# Mutating an antibody Fv against a cold-shock protein

The target was a cold-shock protein from a Phycisphaerae bacterium.

Target sequence: MPLGTITRFFKKQGYGYITPDGNDGDYVVVLDEVVSDRLVEFGEGVRVQFEEGDDAMGLRASNVVVLEMPETGLLP

Starting Fv (heavy chain H: and light chain L:, each numbered sequentially): VH: QVQLVQSGAEVKKPGASVKVSCKASGYMTGIAIFHWVRQAPGQGLEYMGWIVLFLDKTNYAQKFQGRVTMTRDTSISTVYMEVRRLRSDDTAVYYCATEMTYSVVWGQGTLVTVSS VL: DIVMTQSPSSLSASVGDRVTITCRASQNIGNELHWYQHEPGKAPKLLIYAANKLQGGVTSRFSGSGSGTDFTLTISTLQPEDFATYYCLQDYDEIDTFGGGTKVDIK

This is the structural model for those sequences.
């Protein structure tokens, strides 16, 4: 399961993007695919592990697990 | 590189429904959300709502609550927007749009004319 | 829904003029304000995103400023291709809203 970083996340709409380590294209992540319970701290800079998917609508992440929080991250 | 192609123009009578399709094609990465926007003759752009594909989640501007339904068929890269109980002031060009990491892609627009 | 009040609704200007257009949000939206150019018969074109960032491929005659509730689009030296209608759009809330538009016509 590859590692990556959340580069953008839109909490109200429930989707965002994961940039994988190694410069593969960005993956779409939706809240239903996040298996971690800490959604309050799910946002830009969060490190994740995920399963790669590719379908008619492009690259998608599944089974997304939060690995660690940003050291000094502030919640809005 | 991504293109959105919308279904063709439609003429409807008041009280009918219209369903506009928006098909994404090309080399796709990062497509998650579609927006619908309309412009009536002589008027400004009006935001209608959005659909997030893989959450099956929608939200509509207050004006359209109860009359608009957005759906998707991810197997054919297509989203749909339906307006029910059409009125003459629903005559407009309807646009779909999708966000990508650094750009926004728009469909070509679909003219819906509502006349008796 | 957040109300975006755009002004003026129309203006007449000559090639070479400096043009400013304003948007006011009904609540604080941070920098989540974008500017679009729209010509009849074409899809809208993104000019400025996040209040002040120039979209790739857009001429630097366009600039944006502001944060919170008050935002400005500036065209430094109006060119013939800039005669169009301009819209602000907020995406801070769950539902986007456009301003009413500013039509820029040839004087």
């Amino acid at each position: 399961m590859p590692l990556g970083t959340i580069t953008r996340f839109f909490k109200k709409q429930g989707y965002g993007y994961i940039t994988p380590d190694g410069n593969d294209g960005d993956y779409v992540v939706v809240l239903d695919e996040v298996v971690s319970d800490r959604l309050v701290e799910f946002g830009e800079g969060v490190r994740v592990q995920f399963e790669e998917g590719d379908d008619a609508m492009g690259l998608r992440a599944s089974n997304v697990v939060v690995l660690e929080m940003p050291e000094t991250g502030l919640l809005p | 590189q991504v293109q959105l192609v919308q279904s063709g123009a439609e003429v409807k009578k008041p009280g009918a429904s219209v369903k506009v399709s928006c098909k994404a094609s090309g080399y796709m990465t990062g497509i998650a959300i579609f927006h619908w926007v309309r412009q009536a003759p002589g008027q400004g752009l009006e935001y209608m709502g959005w659909i997030v594909l893989f959450l099956d989640k929608t939200n509509y501007a207050q004006k359209f609550q109860g009359r608009v339904t957005m759906t998707r068929d991810t197997s054919i890269s297509t989203v749909y927007m339906e307006v029910r109980r059409l009125r003459s002031d629903d005559t407009a060009v309807y646009y779909c749009a999708t966000e990508m990491t650094y750009s926004v892609v728009w469909g070509q627009g679909t003219l819906v004319t509502v006349s008796s | 829904d957040i109300v975006m009040t755009q002004s003026p609704s129309s203006l007449s200007a000559s090639v070479g003029d400096r043009v400013t257009i304003t948007c006011r949000a009904s609540q604080n939206i941070g920098n989540e304000l974008h500017w679009y150019q729209h010509e009849p018969g074409k899809a809208p074109k993104l000019l400025i995103y996040a209040a002040n960032k120039l979209q790739g491929g857009v001429t630097s005659r366009f600039s944006g400023s502001g944060s919170g509730t008050d935002f400005t689009l500036t065209i430094s030296t109006l060119q013939p291709e800039d005669f169009a209608t301009y819209y602000c759009l907020q995406d801070y809330d769950e539902i986007d809203t456009f301003g009413g538009g500013t039509k820029v016509d040839i004087k």

All structures and binding changes here were computed predictions, not experimental observations.

## Leucine at H:30

The first candidate put leucine in place of H:Gly30, a CDR-H1 residue whose backbone hydrogen-bonded to Tyr17 (residues without a prefix belong to the target). Incorporating it was predicted to reduce affinity. The leucine could not be placed with confidence, perhaps because the loop needed glycine's small size or flexibility. The starting design remained the template for further mutations.

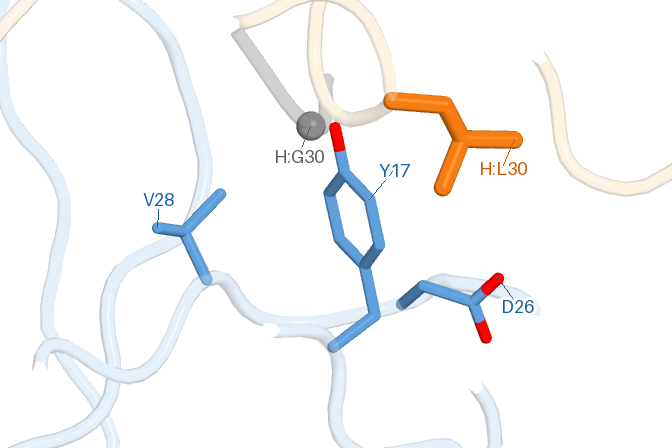
Leucine in place of H:Gly30 near Tyr17, Asp26 and Val28, with the old side chain gray, the new one orange and target residues blue. Here and below, any dashes link polar atoms that lie close in one sampled model; some don't hold up in repeat predictions, and the text doesn't count them.

## Leucine at H:33 and L:94, proline at H:53, alanine at L:93

Leucine went in place of H:Ile33, which packed against Gln13 and Tyr15, and proline in place of H:Leu53, which lay against Met57. In CDR-L3, alanine replaced L:Asp93 and leucine replaced L:Glu94, both near Lys12. So edited, the binder was expected to bind about as strongly. The new residues kept largely the same partners, which probably explained the tie, and none was retained.

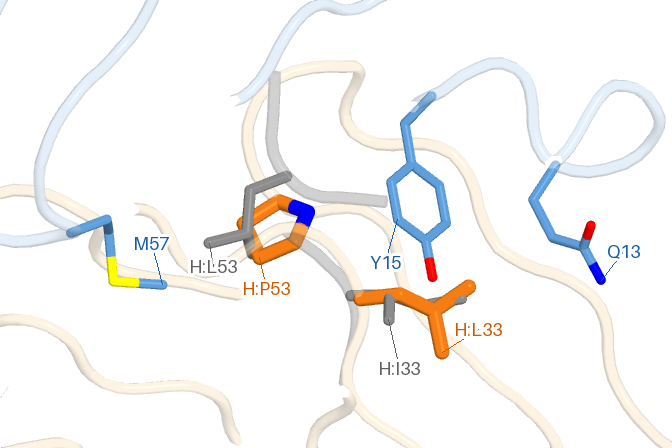
Leucine in place of H:Ile33 and proline in place of H:Leu53, with Gln13, Tyr15 and Met57.

## Leucine at H:33, proline at H:101

Leucine in place of H:Ile33 was now paired with proline in place of H:Thr101, a CDR-H3 residue hydrogen-bonded to Asp26. Predicted binding strength was higher than for the template. H:Leu33 kept the contacts with Gln13 and Tyr15, while H:Pro101 packed against Tyr17 and Asp26 and made a backbone hydrogen bond to Arg8. Its ring may have steadied the loop, although neither mutation was tried alone. Both were carried forward.

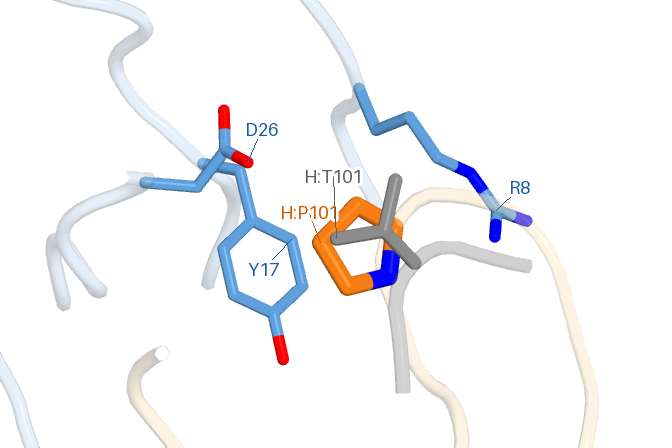
Proline in place of H:Thr101, with Arg8, Tyr17 and Asp26.

## Tyrosine at H:31

Candidate 4 had tyrosine in place of H:Ile31, which rested on Met57 and shared a backbone hydrogen bond with it. The modelled binder held the target about as firmly. The tyrosine reached Val28, Asp55, Met57 and Arg60 and hydrogen-bonded to Asp55. However, the pose shifted and neighbouring residues lost bonds to Tyr17 and Asp26, so gains and losses may have cancelled. The template stood.

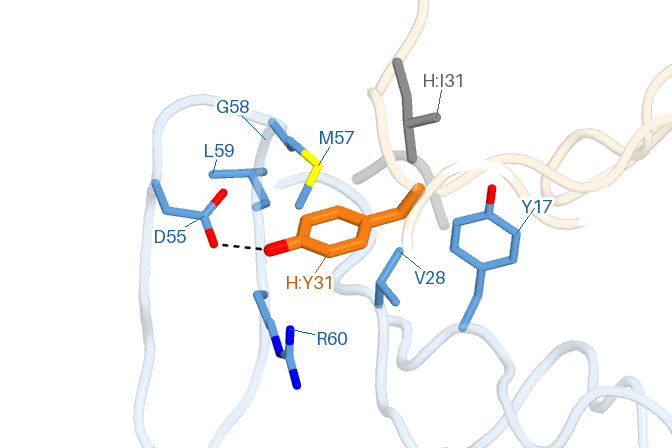
Tyrosine in place of H:Ile31, with Val28, Asp55, Met57 and Arg60.

## Tyrosine at H:31, histidine at H:102, glutamate at H:103, asparagine at L:96

Tyrosine in place of H:Ile31 returned with three companions. Histidine replaced H:Tyr102, which grazed Arg8, Thr19 and Asp26; glutamate replaced H:Ser103, which had no lasting contact; and asparagine replaced L:Asp96, which formed a salt bridge with Lys12. The computed outcome was a gain in binding.

H:Tyr31 again bonded to Asp55. H:His102 packed against Thr7 and Thr19 and hydrogen-bonded to Asp26, and H:Glu103 made a backbone hydrogen bond to Arg8. Lys12 now hydrogen-bonded to L:Asn96 and formed a salt bridge with L:Asp91. Since tyrosine alone had been neutral, the gain probably needed at least one companion. All four entered the template.

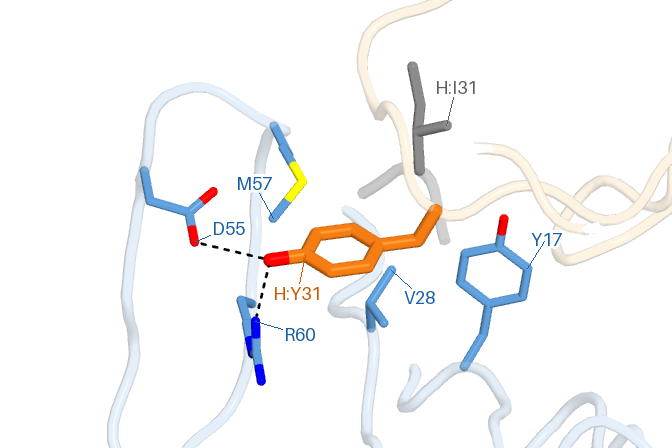
Tyrosine in place of H:Ile31, with Tyr17, Val28, Asp55, Met57 and Arg60.

## Proline at H:100, leucine at L:94

Proline went in place of H:Met100, which had a backbone hydrogen bond to Arg8, and leucine in place of L:Glu94, which brushed Lys12. Predicted binding went down. Both sites kept their contacts, but H:Tyr31 lost Val28, Met57 and its bond to Asp55. The cost may therefore have been indirect, and the pair was dropped.

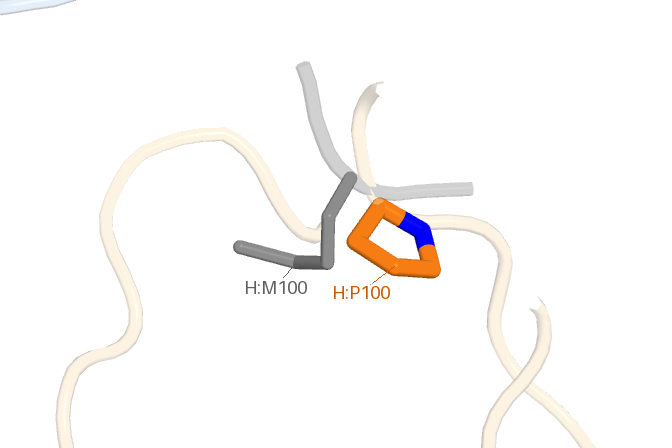
Proline in place of H:Met100, with no target residue close enough to be drawn.

## Phenylalanine at H:31, valine at H:33

Phenylalanine in place of H:Tyr31 removed the hydroxyl from the residue bonded to Asp55. Valine in place of H:Leu33 shortened a side chain touching Phe10, Gln13 and Tyr15. Incorporating both was predicted to reduce affinity. The phenyl ring still packed against Val28 and Arg60 and reached Tyr15 and Val30, but the Asp55 bond was gone, and valine fell short of Phe10. Either loss could have mattered, and neither mutation was kept.

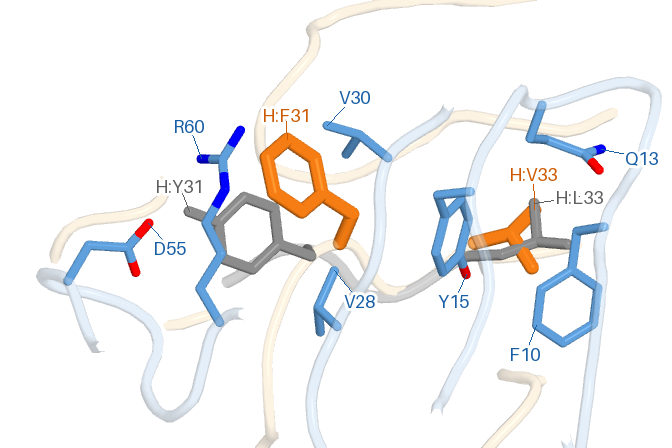
Phenylalanine in place of H:Tyr31 and valine in place of H:Leu33, with Phe10, Tyr15, Val28 and Asp55.

## Alanine at H:29 and L:93, proline at H:53

Alanine went in place of H:Thr29, which skimmed Met57 and Gly58, and proline in place of H:Leu53, by now without a stable contact. Another alanine replaced L:Asp93, whose backbone bonded to Lys12. So edited, the binder was expected to bind more strongly. The mutated residues' own contacts hardly changed and did not explain this. Nearby, H:Met28 gained packing with Gly58 and Leu59, and H:Leu55 with Tyr15, so the loops may have settled more favorably. All three joined the template.

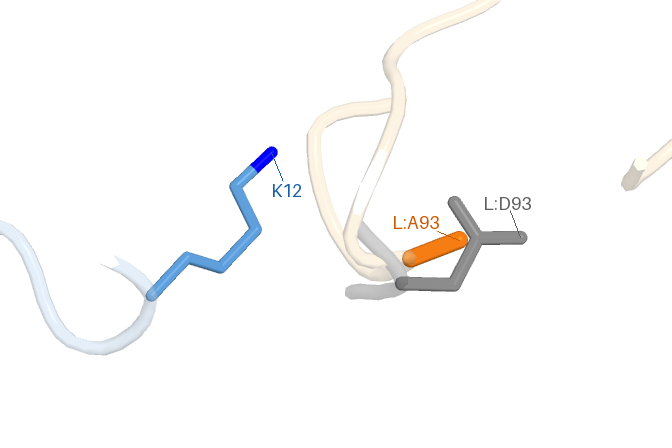
Alanine in place of L:Asp93, with Lys12.

## Tyrosine at H:54, aspartate at L:96

Candidate 9 put tyrosine in place of H:Phe54, a CDR-H2 residue nestled against Tyr15, Val28, Val30 and Met57. It also put aspartate in place of L:Asn96, which hydrogen-bonded to Lys12. Predicted binding strength was far lower than for the template. The tyrosine bonded to Arg60 but left Tyr15 and both valines, plausibly a poor trade. L:Asp96 formed a salt bridge with Lys12 while L:Asp91 lost its own, so the added charge brought no additional bridge. Both were discarded.

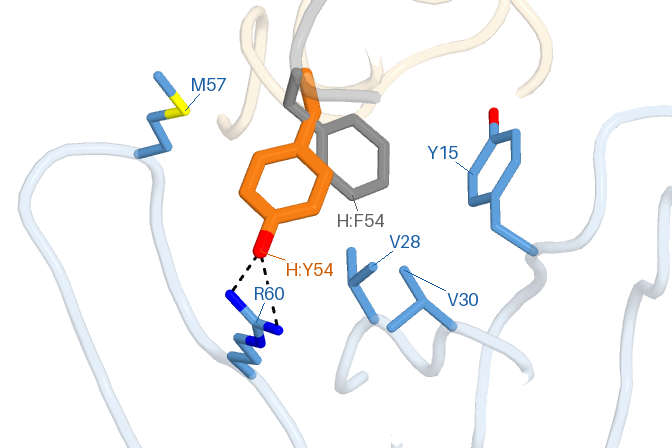
Tyrosine in place of H:Phe54, with Tyr15, Val28, Val30, Met57 and Arg60.

## Tyrosine at H:54

Tyrosine in place of H:Phe54 was next tried alone, against the same largely nonpolar patch. The modelled binder held the target less firmly, and the template stayed. Again the ring bonded to Arg60 and lost Tyr15, Val28 and Val30, suggesting that the hydroxyl drew it off the patch. The steeper fall in candidate 9 implied that aspartate at L:96 had added a cost there.

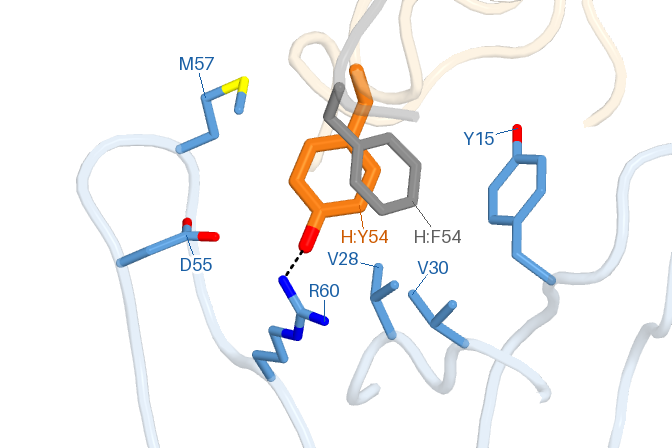
Tyrosine in place of H:Phe54, with Tyr15, Val28, Val30, Asp55, Met57 and Arg60.

## Alanine at H:30, phenylalanine at H:31, glutamine at H:33

Alanine went in place of H:Gly30, now only grazing Met57. Phenylalanine replaced H:Tyr31, the partner of Asp55, and glutamine replaced H:Leu33, which lay against Phe10, Gln13 and Tyr15. The computed outcome was a loss of binding. Alanine made no lasting contact, and phenylalanine lost Asp55, Met57, Gly58 and Arg60. Glutamine hydrogen-bonded to Gln13 and Tyr15 but left Phe10. The new polar contacts apparently did not repay these losses, and the candidate was set aside.

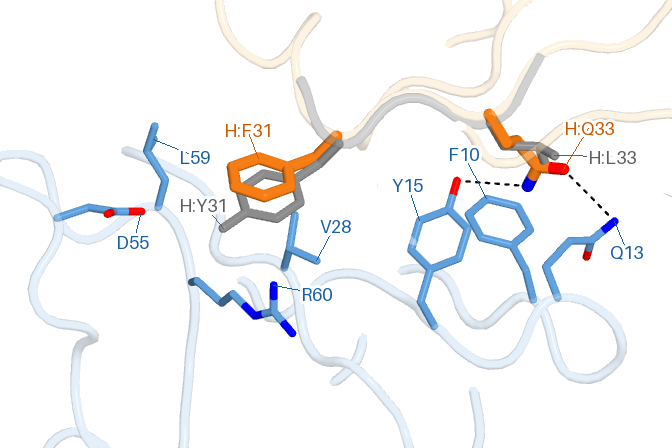
Phenylalanine in place of H:Tyr31 and glutamine in place of H:Leu33, with Phe10, Gln13, Tyr15 and Asp55.

## Proline at H:100, serine at H:103

Proline went in place of H:Met100, now just brushing Arg8 and Tyr17, and serine in place of H:Glu103, which no longer had a steady partner. Predicted binding stayed about level. Proline grazed Tyr17 and serine made no stable contact, so probably little was at stake at either site. The template was unchanged.

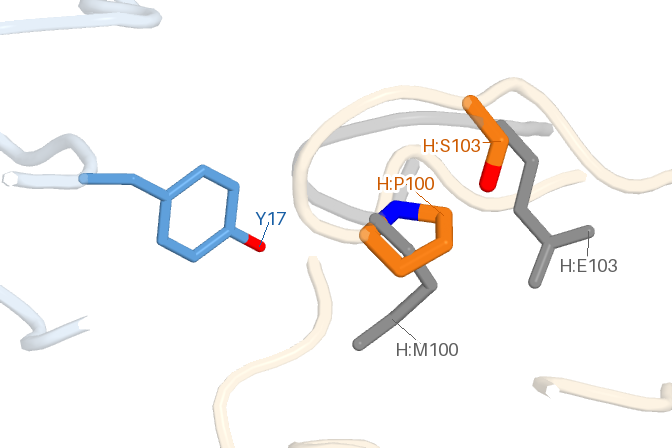
Proline in place of H:Met100 and serine in place of H:Glu103, with Tyr17.

## Tryptophan at H:101

Candidate 13 had tryptophan in place of H:Pro101, which packed against Tyr17 and Asp26. Incorporating it was predicted to boost affinity. Tryptophan kept both partners, extended over Thr7 and Arg8, and hydrogen-bonded to Thr7 and, through its backbone, to Arg8. The broad indole, which can both pack and donate a hydrogen bond, likely covered this strand surface better than proline. H:Tyr27 also gained a bond to Asp26. This candidate became the template.

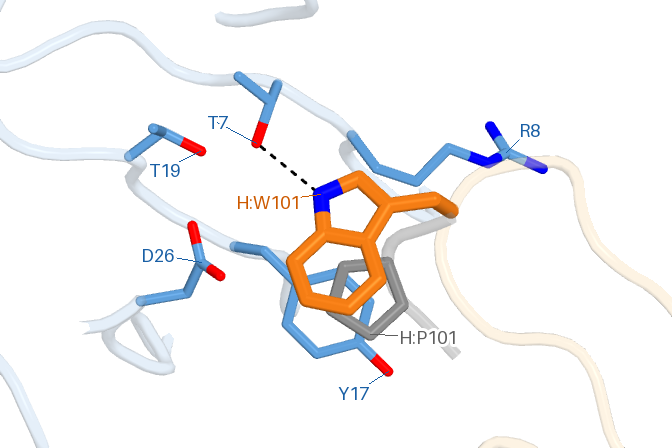
Tryptophan in place of H:Pro101, with Thr7, Arg8, Tyr17 and Asp26.

## Phenylalanine at H:31, isoleucine at H:33, arginine at H:101

Phenylalanine went in place of H:Tyr31, bonded to Asp55 and the Gly58 backbone, and isoleucine in place of H:Leu33, against Phe10 and Gln13. Arginine replaced H:Trp101, which spanned Thr7, Arg8, Tyr17 and Asp26. So edited, the binder was expected to bind far less strongly. Isoleucine preserved leucine's contacts, but phenylalanine lost both bonds. Arginine gained a salt bridge with Asp26 and a bond to Thr19, yet lost Thr7 and brought positive charge beside Arg8. The two lost tyrosine bonds and the missing indole were the likelier causes, though inseparable here. Nothing was retained.

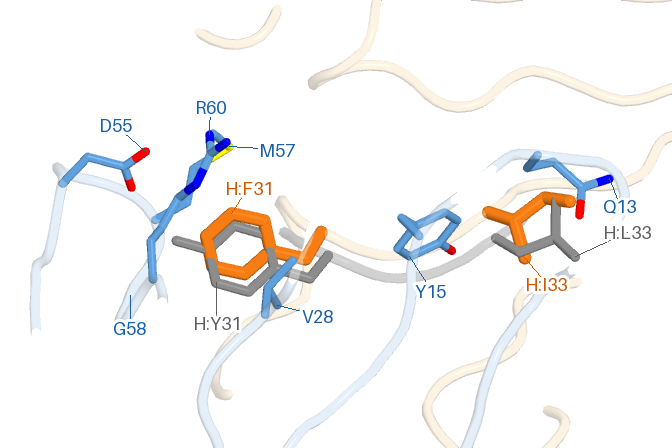
Phenylalanine in place of H:Tyr31 and isoleucine in place of H:Leu33, with Gln13, Tyr15, Asp55 and Gly58.

## Aspartate at H:27, asparagine at H:55

Aspartate went in place of H:Tyr27, which packed against and hydrogen-bonded to Asp26. Asparagine replaced H:Leu55, which rested on Tyr15 and Val30. Predicted binding strength was lower than for the template. Neither new residue held a contact. Asp26 may have repelled the aspartate, and asparagine probably suited the nonpolar patch poorly. Both were dropped.

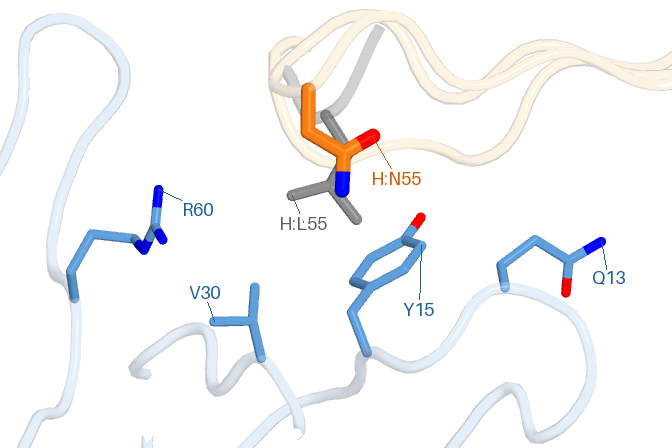
Asparagine in place of H:Leu55, with Gln13, Tyr15, Val30 and Arg60.

## The final design and what the target favored

Candidate 13 was the best overall, with a confidently modelled interface and far stronger predicted binding than the start. It carried H:Ala29, H:Tyr31, H:Leu33, H:Pro53, H:Trp101, H:His102, H:Glu103, L:Ala93 and L:Asn96.

Final sequence: VH: QVQLVQSGAEVKKPGASVKVSCKASGYMAGYALFHWVRQAPGQGLEYMGWIVPFLDKTNYAQKFQGRVTMTRDTSISTVYMEVRRLRSDDTAVYYCATEMWHEVVWGQGTLVTVSS VL: DIVMTQSPSSLSASVGDRVTITCRASQNIGNELHWYQHEPGKAPKLLIYAANKLQGGVTSRFSGSGSGTDFTLTISTLQPEDFATYYCLQDYAEINTFGGGTKVDIK

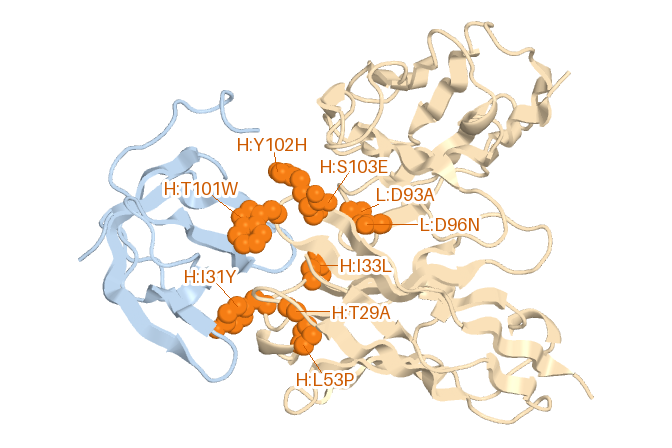
The whole final complex, with the target pale blue, the binder pale orange and side chains that differ from the start as orange spheres.

The predictions favored aromatic coverage of the target's strands. Single mutations gave the clearest evidence: tryptophan at H:101 over Thr7, Arg8, Tyr17 and Asp26, and phenylalanine at H:54 against Tyr15, Val28, Val30 and Met57. Combined mutations pointed less directly to tyrosine at H:31 bonding to Asp55, tyrosine at H:27 beside Asp26, and leucines at H:33 and H:55 reaching Phe10 and Val30, respectively. At Lys12, they favored neutral asparagine at L:96 alongside the salt bridge from L:Asp91.

The predictions argued against bulk at H:30, a ring hydroxyl at H:54, removing the hydroxyl at H:31, and trading large packing side chains for polar or charged ones, even when a new hydrogen bond or salt bridge appeared.